# Editing a minibinder against a Leptospira XRE family regulator

A phenylalanine stands out at this site on the target, an XRE family transcriptional regulator from Leptospira: both helices of the 66-residue starting minibinder rest against it.

Target sequence: MSSKEDLSAAGKRFMHALRMKGYESNKDISEFAKKHRKGVTTIYRYGRGESEIPEAFLDRLLHQESISKIFITKNKGVWKASLEEKMSLFDKDTEILKWSKTIKEDLNFARMQYLCRNLKEGELDLLGRIAAELQLASDYKLLWSLLSIVINLPPEGRETCARYCIKIEQTFFKKKLKQKLVLK

Starting binder: SRERERERRVLEVILKIIEALLDAALIEHYNLKTSGASSEEIEKKKKEVKFLIKAYKQVKKELKAV

Predicted starting complex, target first:
Amino acid sequence: MSSKEDLSAAGKRFMHALRMKGYESNKDISEFAKKHRKGVTTIYRYGRGESEIPEAFLDRLLHQESISKIFITKNKGVWKASLEEKMSLFDKDTEILKWSKTIKEDLNFARMQYLCRNLKEGELDLLGRIAAELQLASDYKLLWSLLSIVINLPPEGRETCARYCIKIEQTFFKKKLKQKLVLK
Amino acid sequence: SRERERERRVLEVILKIIEALLDAALIEHYNLKTSGASSEEIEKKKKEVKFLIKAYKQVKKELKAV
């Protein structure tokens, strides 16, 4: 059972994490509450330590907002959840089956390593930036969808899509961006 | 050396790819479990997460050795 002092401290860390995510104003908190199907007053009650934050809600924030459970409940680490924290929750729930194969022998892992090792420096850098955006961007689902669409287009469709993307890019940046994206 | 430097950069990009895939897989596994998806869908995603965790740990180990 948590003390009043423990609940108040957890509530402060919860509100800190929300501010760090960009949910600072009353409007932001209202949007956060709507996104997670909670009442605004419920969110503020958690923040003031007037009620304990449910474990299921902390699990949701861990996965949906990358907000660390152990930061809120135990004052360990920083507000932003690490991949390791998410992995440990998964291990806890699913440790019935023993992992039996070494990853070194996995053909798909070997293929990925081979491909990356054969990329040119510029290609490797681009791939790394794409991977980072797929993980970190607020619109990552849209980015995943766009990549999937393009990959499934025939070559002439990809060429048409690229021409439109160049025009759109120029509109957004009001610069001669073809210098930035040079085809050889 | 340039060879070790190149190897490190390759492994770092591989790690970023695995992190993105693993994070997405963990989110989807959570969503399937909490939405009441079929056992088959949940188990398929569970196996994907297990593979990605193995890959993540292996690449982290290899990076330490470089």

That phenylalanine is the target's F90. All structures and binding effects described here are computed predictions, and none has been measured. Each candidate edits the binder and is compared with the baseline, the best design so far.

## 1. E19A and K50Y

Binder E19, in helix 1, lies against target L83, and K50, in helix 2, against target F90. What do E19A and K50Y do together?

Predicted affinity increases greatly, and both edits enter the baseline. A19 only grazes target L83 and Q135. Y50 contacts target F90, K92, D93 and I96 and hydrogen-bonds to the backbone from D91 to D93. The ring's broader reach is a plausible cause, but neither edit is isolated.

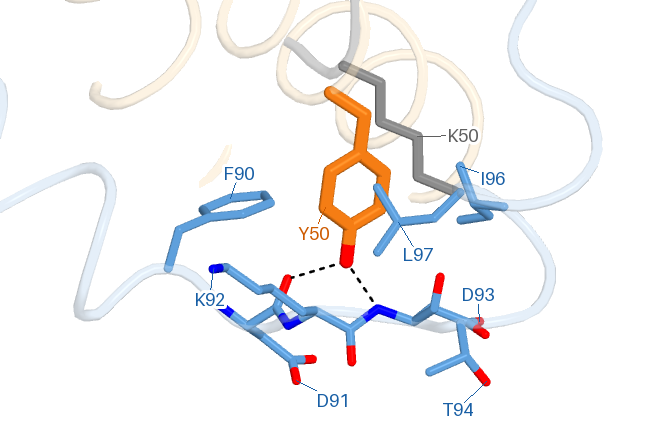
K50Y near target F90, D93 and I96, with the old side chain gray, the new one orange and target residues blue. Each close-up shows one of several predicted models, with close polar atoms joined by dashes; the discussion ignores those that don't recur across predictions.

## 2. Y30I

Binder Y30 spreads across target D59, R60 and H63. How does Y30I fare?

The candidate is predicted to bind more weakly and is dropped. I30 reaches only H63, suggesting that a short, branched side chain cannot cover this patch as a flat ring does.

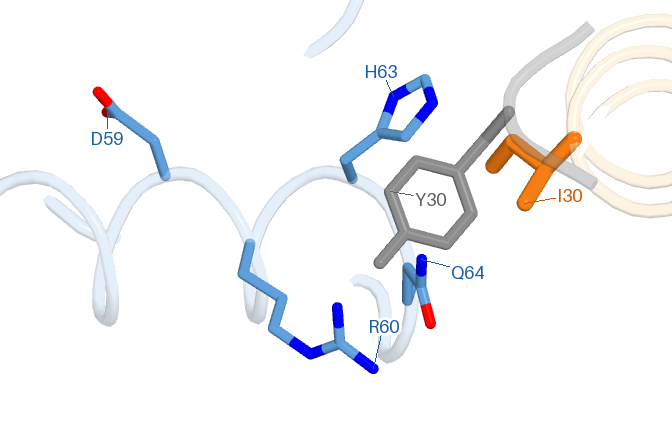
Y30I beside target D59, R60, H63 and Q64.

## 3. I17R and A20N

In helix 1, I17 touches target M112 and L127, while A20 touches target Q135. What follows from I17R with A20N?

Predicted affinity decreases sharply, so the baseline stands. The binder shifts, putting R17 against target Y114 and near the like charge of target R117. N20 finds no lasting partner, and binder R6 loses its hydrogen bonds to the target backbone. A charge probably suits the nonpolar patch poorly, although A20N may share the blame.

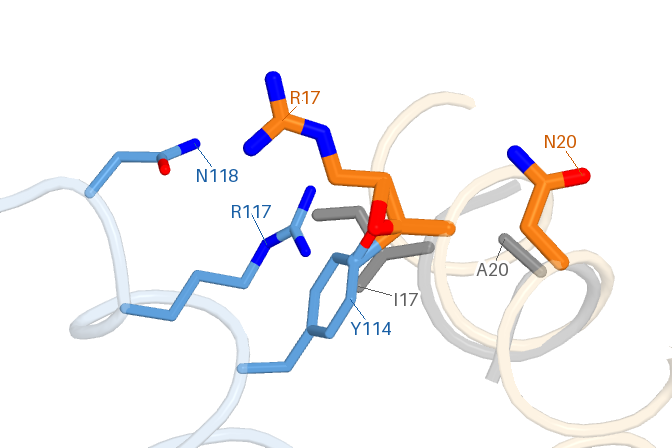
I17R and A20N near target Y114, R117 and N118, with the old binder laid onto the new pose.

## 4. V49L

V49, in binder helix 2, leans on target F90. What does the extra carbon of V49L do?

Predicted affinity is essentially unchanged, and valine stays. L49 meets the same ring, so the added bulk seems to find little new surface.

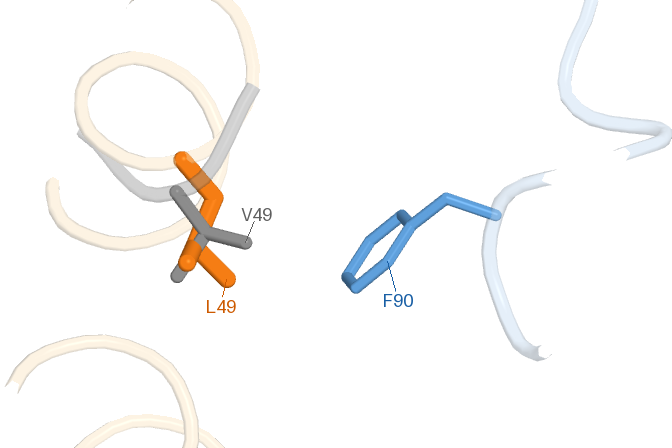
V49L next to target F90.

## 5. L22P

Binder L22 sits within helix 1, against target L83 and M87. What is the effect of L22P?

A large decrease in predicted affinity rules this candidate out. P22 keeps L83 but loses M87. Proline also lacks the backbone NH that helical hydrogen bonding needs, so the cost likely combines lost packing with a strained helix.

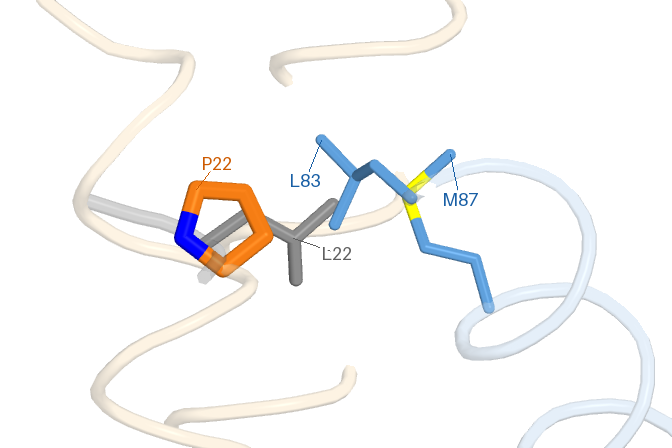
L22P with target L83 and M87.

## 6. L21V and A55H

Binder L21 contacts target W144, and A55, on the other helix, contacts target I103. How do L21V and A55H compare with the baseline?

The candidate is predicted to bind about as tightly and is not adopted. V21 scarcely reaches W144, while H55 hydrogen-bonds to target D106 and touches F109. Binder F51 loses target I103 and D106, so gains and losses may cancel.

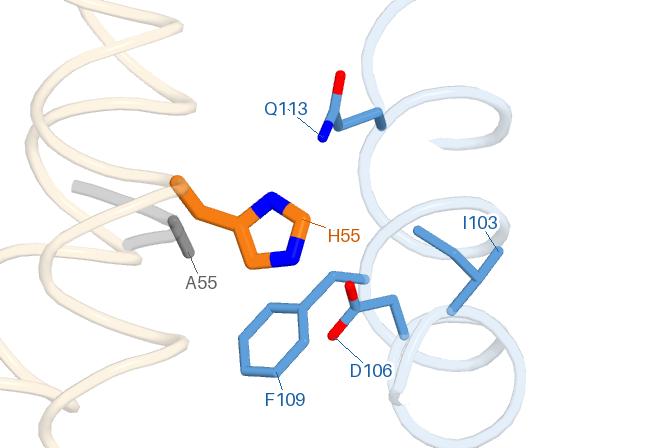
A55H among target I103, D106 and F109.

## 7. R9K and L22I

Binder R9 forms salt bridges with target E121 and D125, and L22 rests on target L83 and M87. What happens with R9K and L22I?

Predicted affinity holds steady, and so does the baseline. K9 keeps the salt bridges, and I22 keeps leucine's partners. Preserving positive charge at one position and nonpolar bulk at the other appears sufficient.

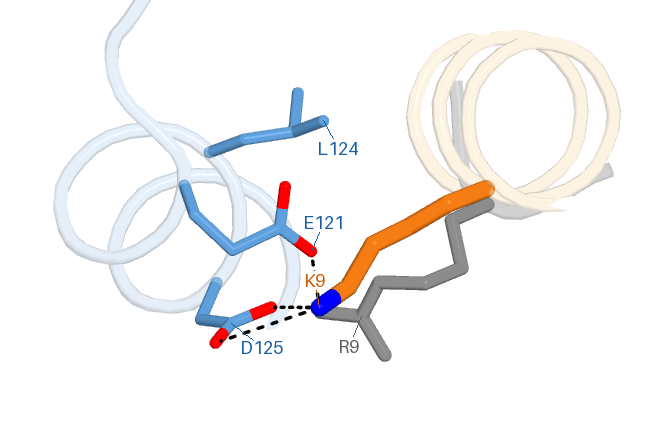
R9K facing target E121, L124 and D125.

## 8. V10I and I14L

A turn apart in helix 1, V10 touches target C116 and R117, and I14 touches target M112, Q113 and C116. What comes of V10I with I14L?

This candidate is predicted to bind more tightly and becomes the baseline. Both positions keep their partners, while binder F51 and A55 gain contact with target F109. The reshaped side chains may let helix 2 settle more closely, though neither edit can be credited alone.

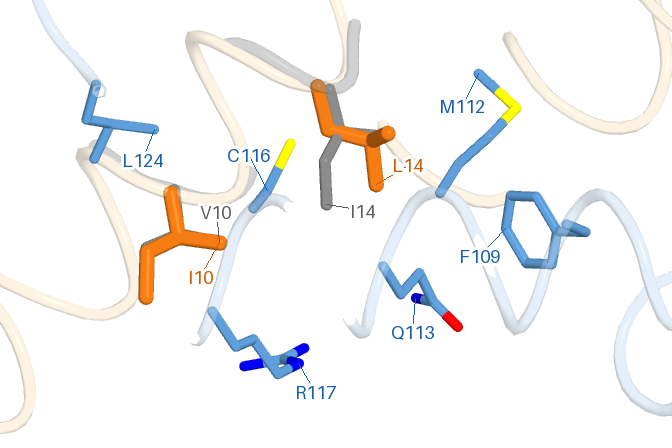
V10I and I14L against target M112, Q113, C116 and R117.

## 9. K54R and Q58S

In helix 2, K54 contacts target S100, and Q58 contacts target K104 and F109. How does the design respond to K54R and Q58S?

Predicted affinity decreases, and neither edit is kept. R54 hydrogen-bonds to the backbone of target K101, and S58 touches target I103. Binder positions 51, 55 and 58 all lose F109, which may outweigh the new bond.

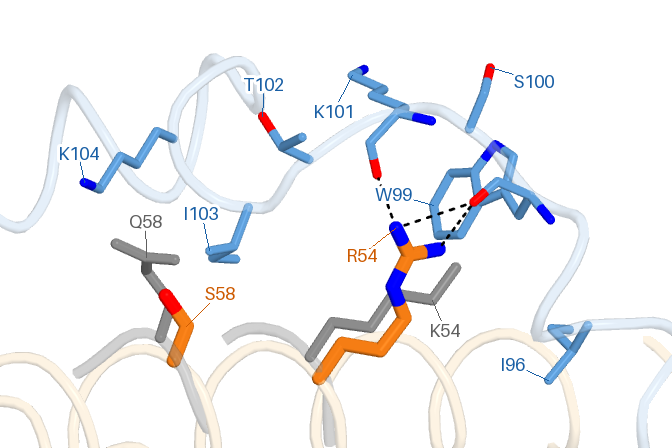
K54R and Q58S near target S100, K101, I103 and K104.

## 10. L26I

Binder L26, in helix 1, lies against target K86 and F90. What does moving its branch point with L26I do?

Predicted affinity increases, and I26 joins the baseline. It retains those partners and adds target M87. Branching nearer the backbone probably fits this largely nonpolar surface better, with no change in side-chain size.

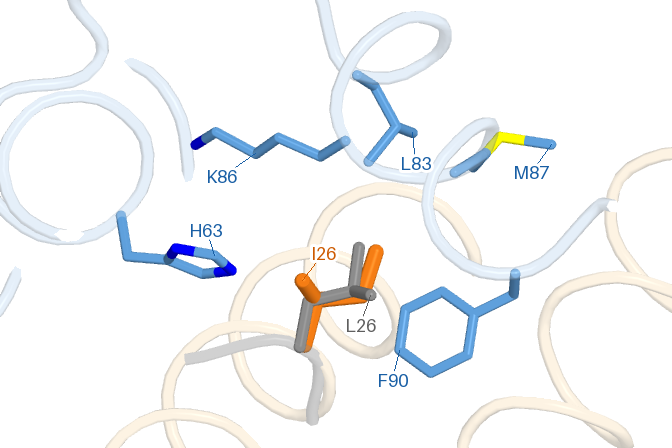
L26I among target K86, M87 and F90.

## 11. A24R and Y50F

Binder A24 touches target W144, while Y50 now contacts target D93, E95 and I96 and hydrogen-bonds to D93. What results from A24R with Y50F?

There is no appreciable change in predicted affinity, and the baseline remains. R24 still touches W144. F50 loses the hydrogen bond but keeps its neighbors and adds target F90. The ring may matter more than the hydroxyl, although A24R could mask a difference.

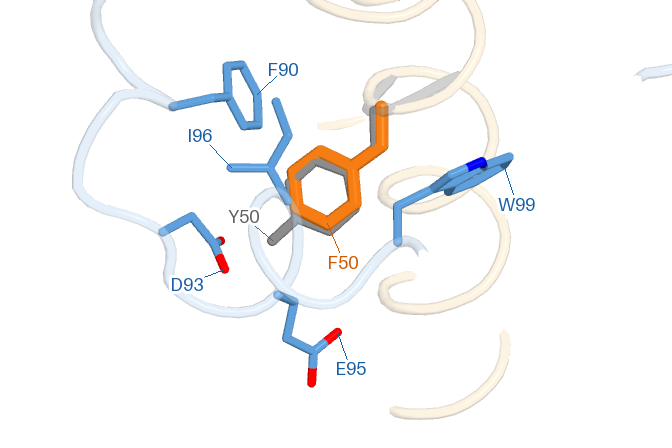
Y50F beside target F90, D93, E95 and I96.

## 12. L14Q

Binder L14 rests on target M112 and Q113. How does the polar edit L14Q fare?

Predicted binding stays level, so leucine is retained. Q14 keeps those contacts, reaches target C116 and hydrogen-bonds to Q113. That bond may repay the cost of drawing an amide out of water.

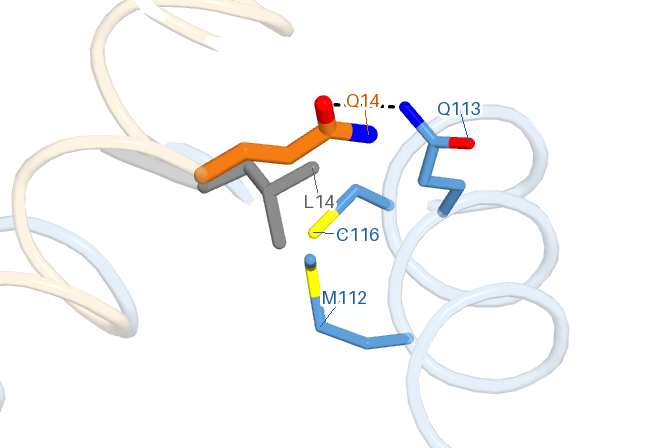
L14Q with target M112, Q113 and C116.

## 13. K16W and I26M

Binder K16 only brushes target G128 and A131, while I26 contacts target K86, M87 and F90. What do K16W and I26M bring?

The candidate is predicted to bind more weakly and is set aside. W16 meets target A132 and Q135, with a backbone hydrogen bond to the latter, and M26 keeps isoleucine's partners. These contacts do not explain the decrease.

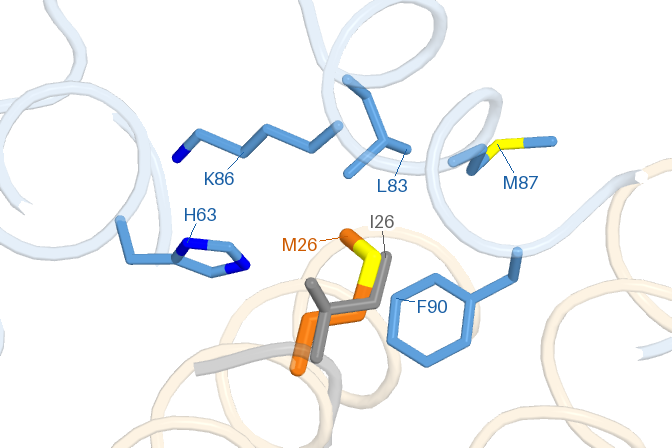
I26M near target K86, M87 and F90.

## 14. V13T and N31T

In helix 1, V13 nestles against target L124, L127 and G128, and N31 hydrogen-bonds to target Q64. What happens with V13T and N31T?

Predicted affinity decreases steeply, leaving the baseline in place. T13 loses G128, and T31 no longer bonds to Q64. A hydroxyl among leucines and a shortened polar side chain could each be costly, but their effects are not separated.

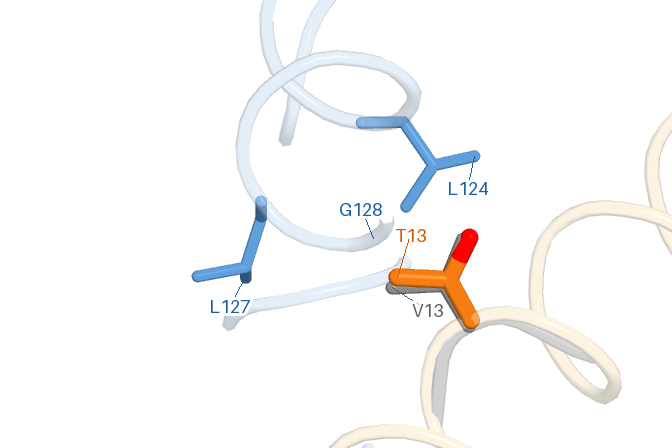
V13T against target L124, L127 and G128.

## 15. A19F and Y56I

Binder A19 lightly touches target L83 and Q135. Y56, in helix 2, covers target L83 and M87 and hydrogen-bonds to E84. Where do A19F and Y56I lead?

This pair is predicted to bind far more weakly and is discarded. Both new residues touch L83, but I56 loses M87 and the E84 bond, and binder L22 loses L83 and M87. Crowding by F19, removal of the tyrosine, or both may disrupt this cluster.

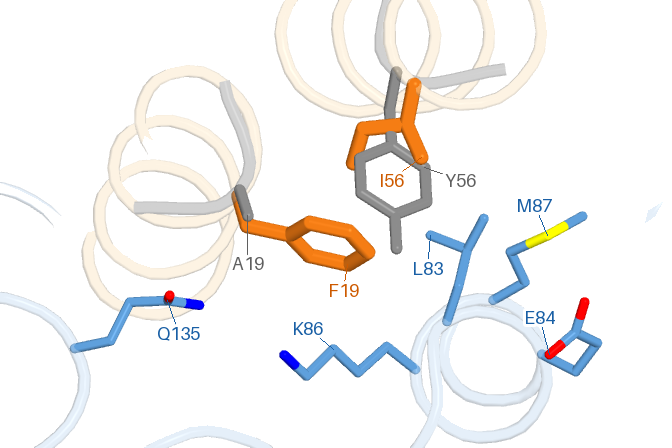
A19F and Y56I around target L83, E84 and M87.

## 16. K54R

Binder K54 now lies along target I96, W99, S100 and I103 and hydrogen-bonds to the W99 backbone. What does K54R do alone?

Predicted affinity is about the same, and lysine stays. R54 keeps only I103, so the other contacts seem dispensable. This points toward Q58S as the liability in candidate 9, although the baseline has since changed.

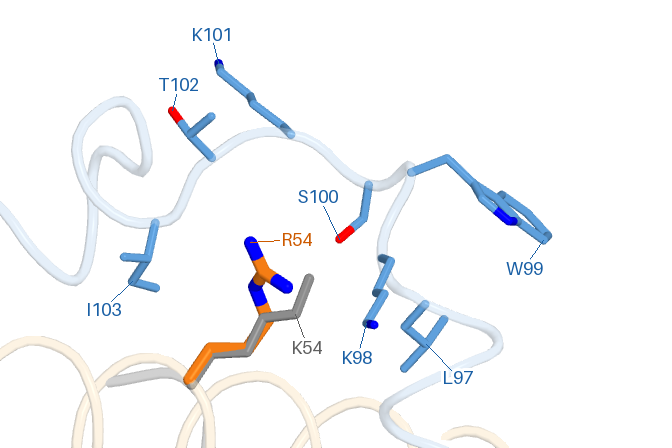
K54R near target I96, W99, S100 and I103.

## The best design and what the target favors

Candidate 10 is the overall best. It carries V10I, I14L, E19A, L26I and K50Y and is predicted to bind far more tightly than the starting design.

Final binder: SRERERERRILEVLLKIIAALLDAAIIEHYNLKTSGASSEEIEKKKKEVYFLIKAYKQVKKELKAV

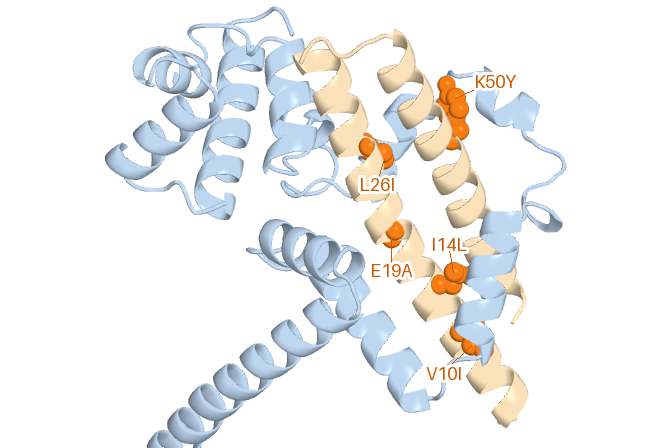
The final complex, with the target pale blue, the binder pale orange and side chains that differ from the start as orange spheres.

The predictions favor a nonpolar cluster over target L83, M87 and F90, with leucine or isoleucine at binder position 22 and isoleucine at 26. They favor aromatic rings nearby: Y30 across target D59, R60 and H63, tyrosine or phenylalanine at 50 beside target I96, and Y56 together with a small residue at 19. The evidence for 19, 50 and 56 comes from paired edits.

Along target M112 to G128, the favored binder has nonpolar I10, V13 and I17, leucine or glutamine at 14, and a positive charge at 9 facing target E121 and D125. Contact between helix 2 and target F109, including through binder Q58, also appears worth keeping.

The predictions argue against proline at binder position 22 and trading the ring at 30 for isoleucine. Less certainly, because these edits came in pairs, they disfavor charge at 17, a hydroxyl at 13, shorter side chains at 31 and 58, and tryptophan at 16 combined with methionine at 26.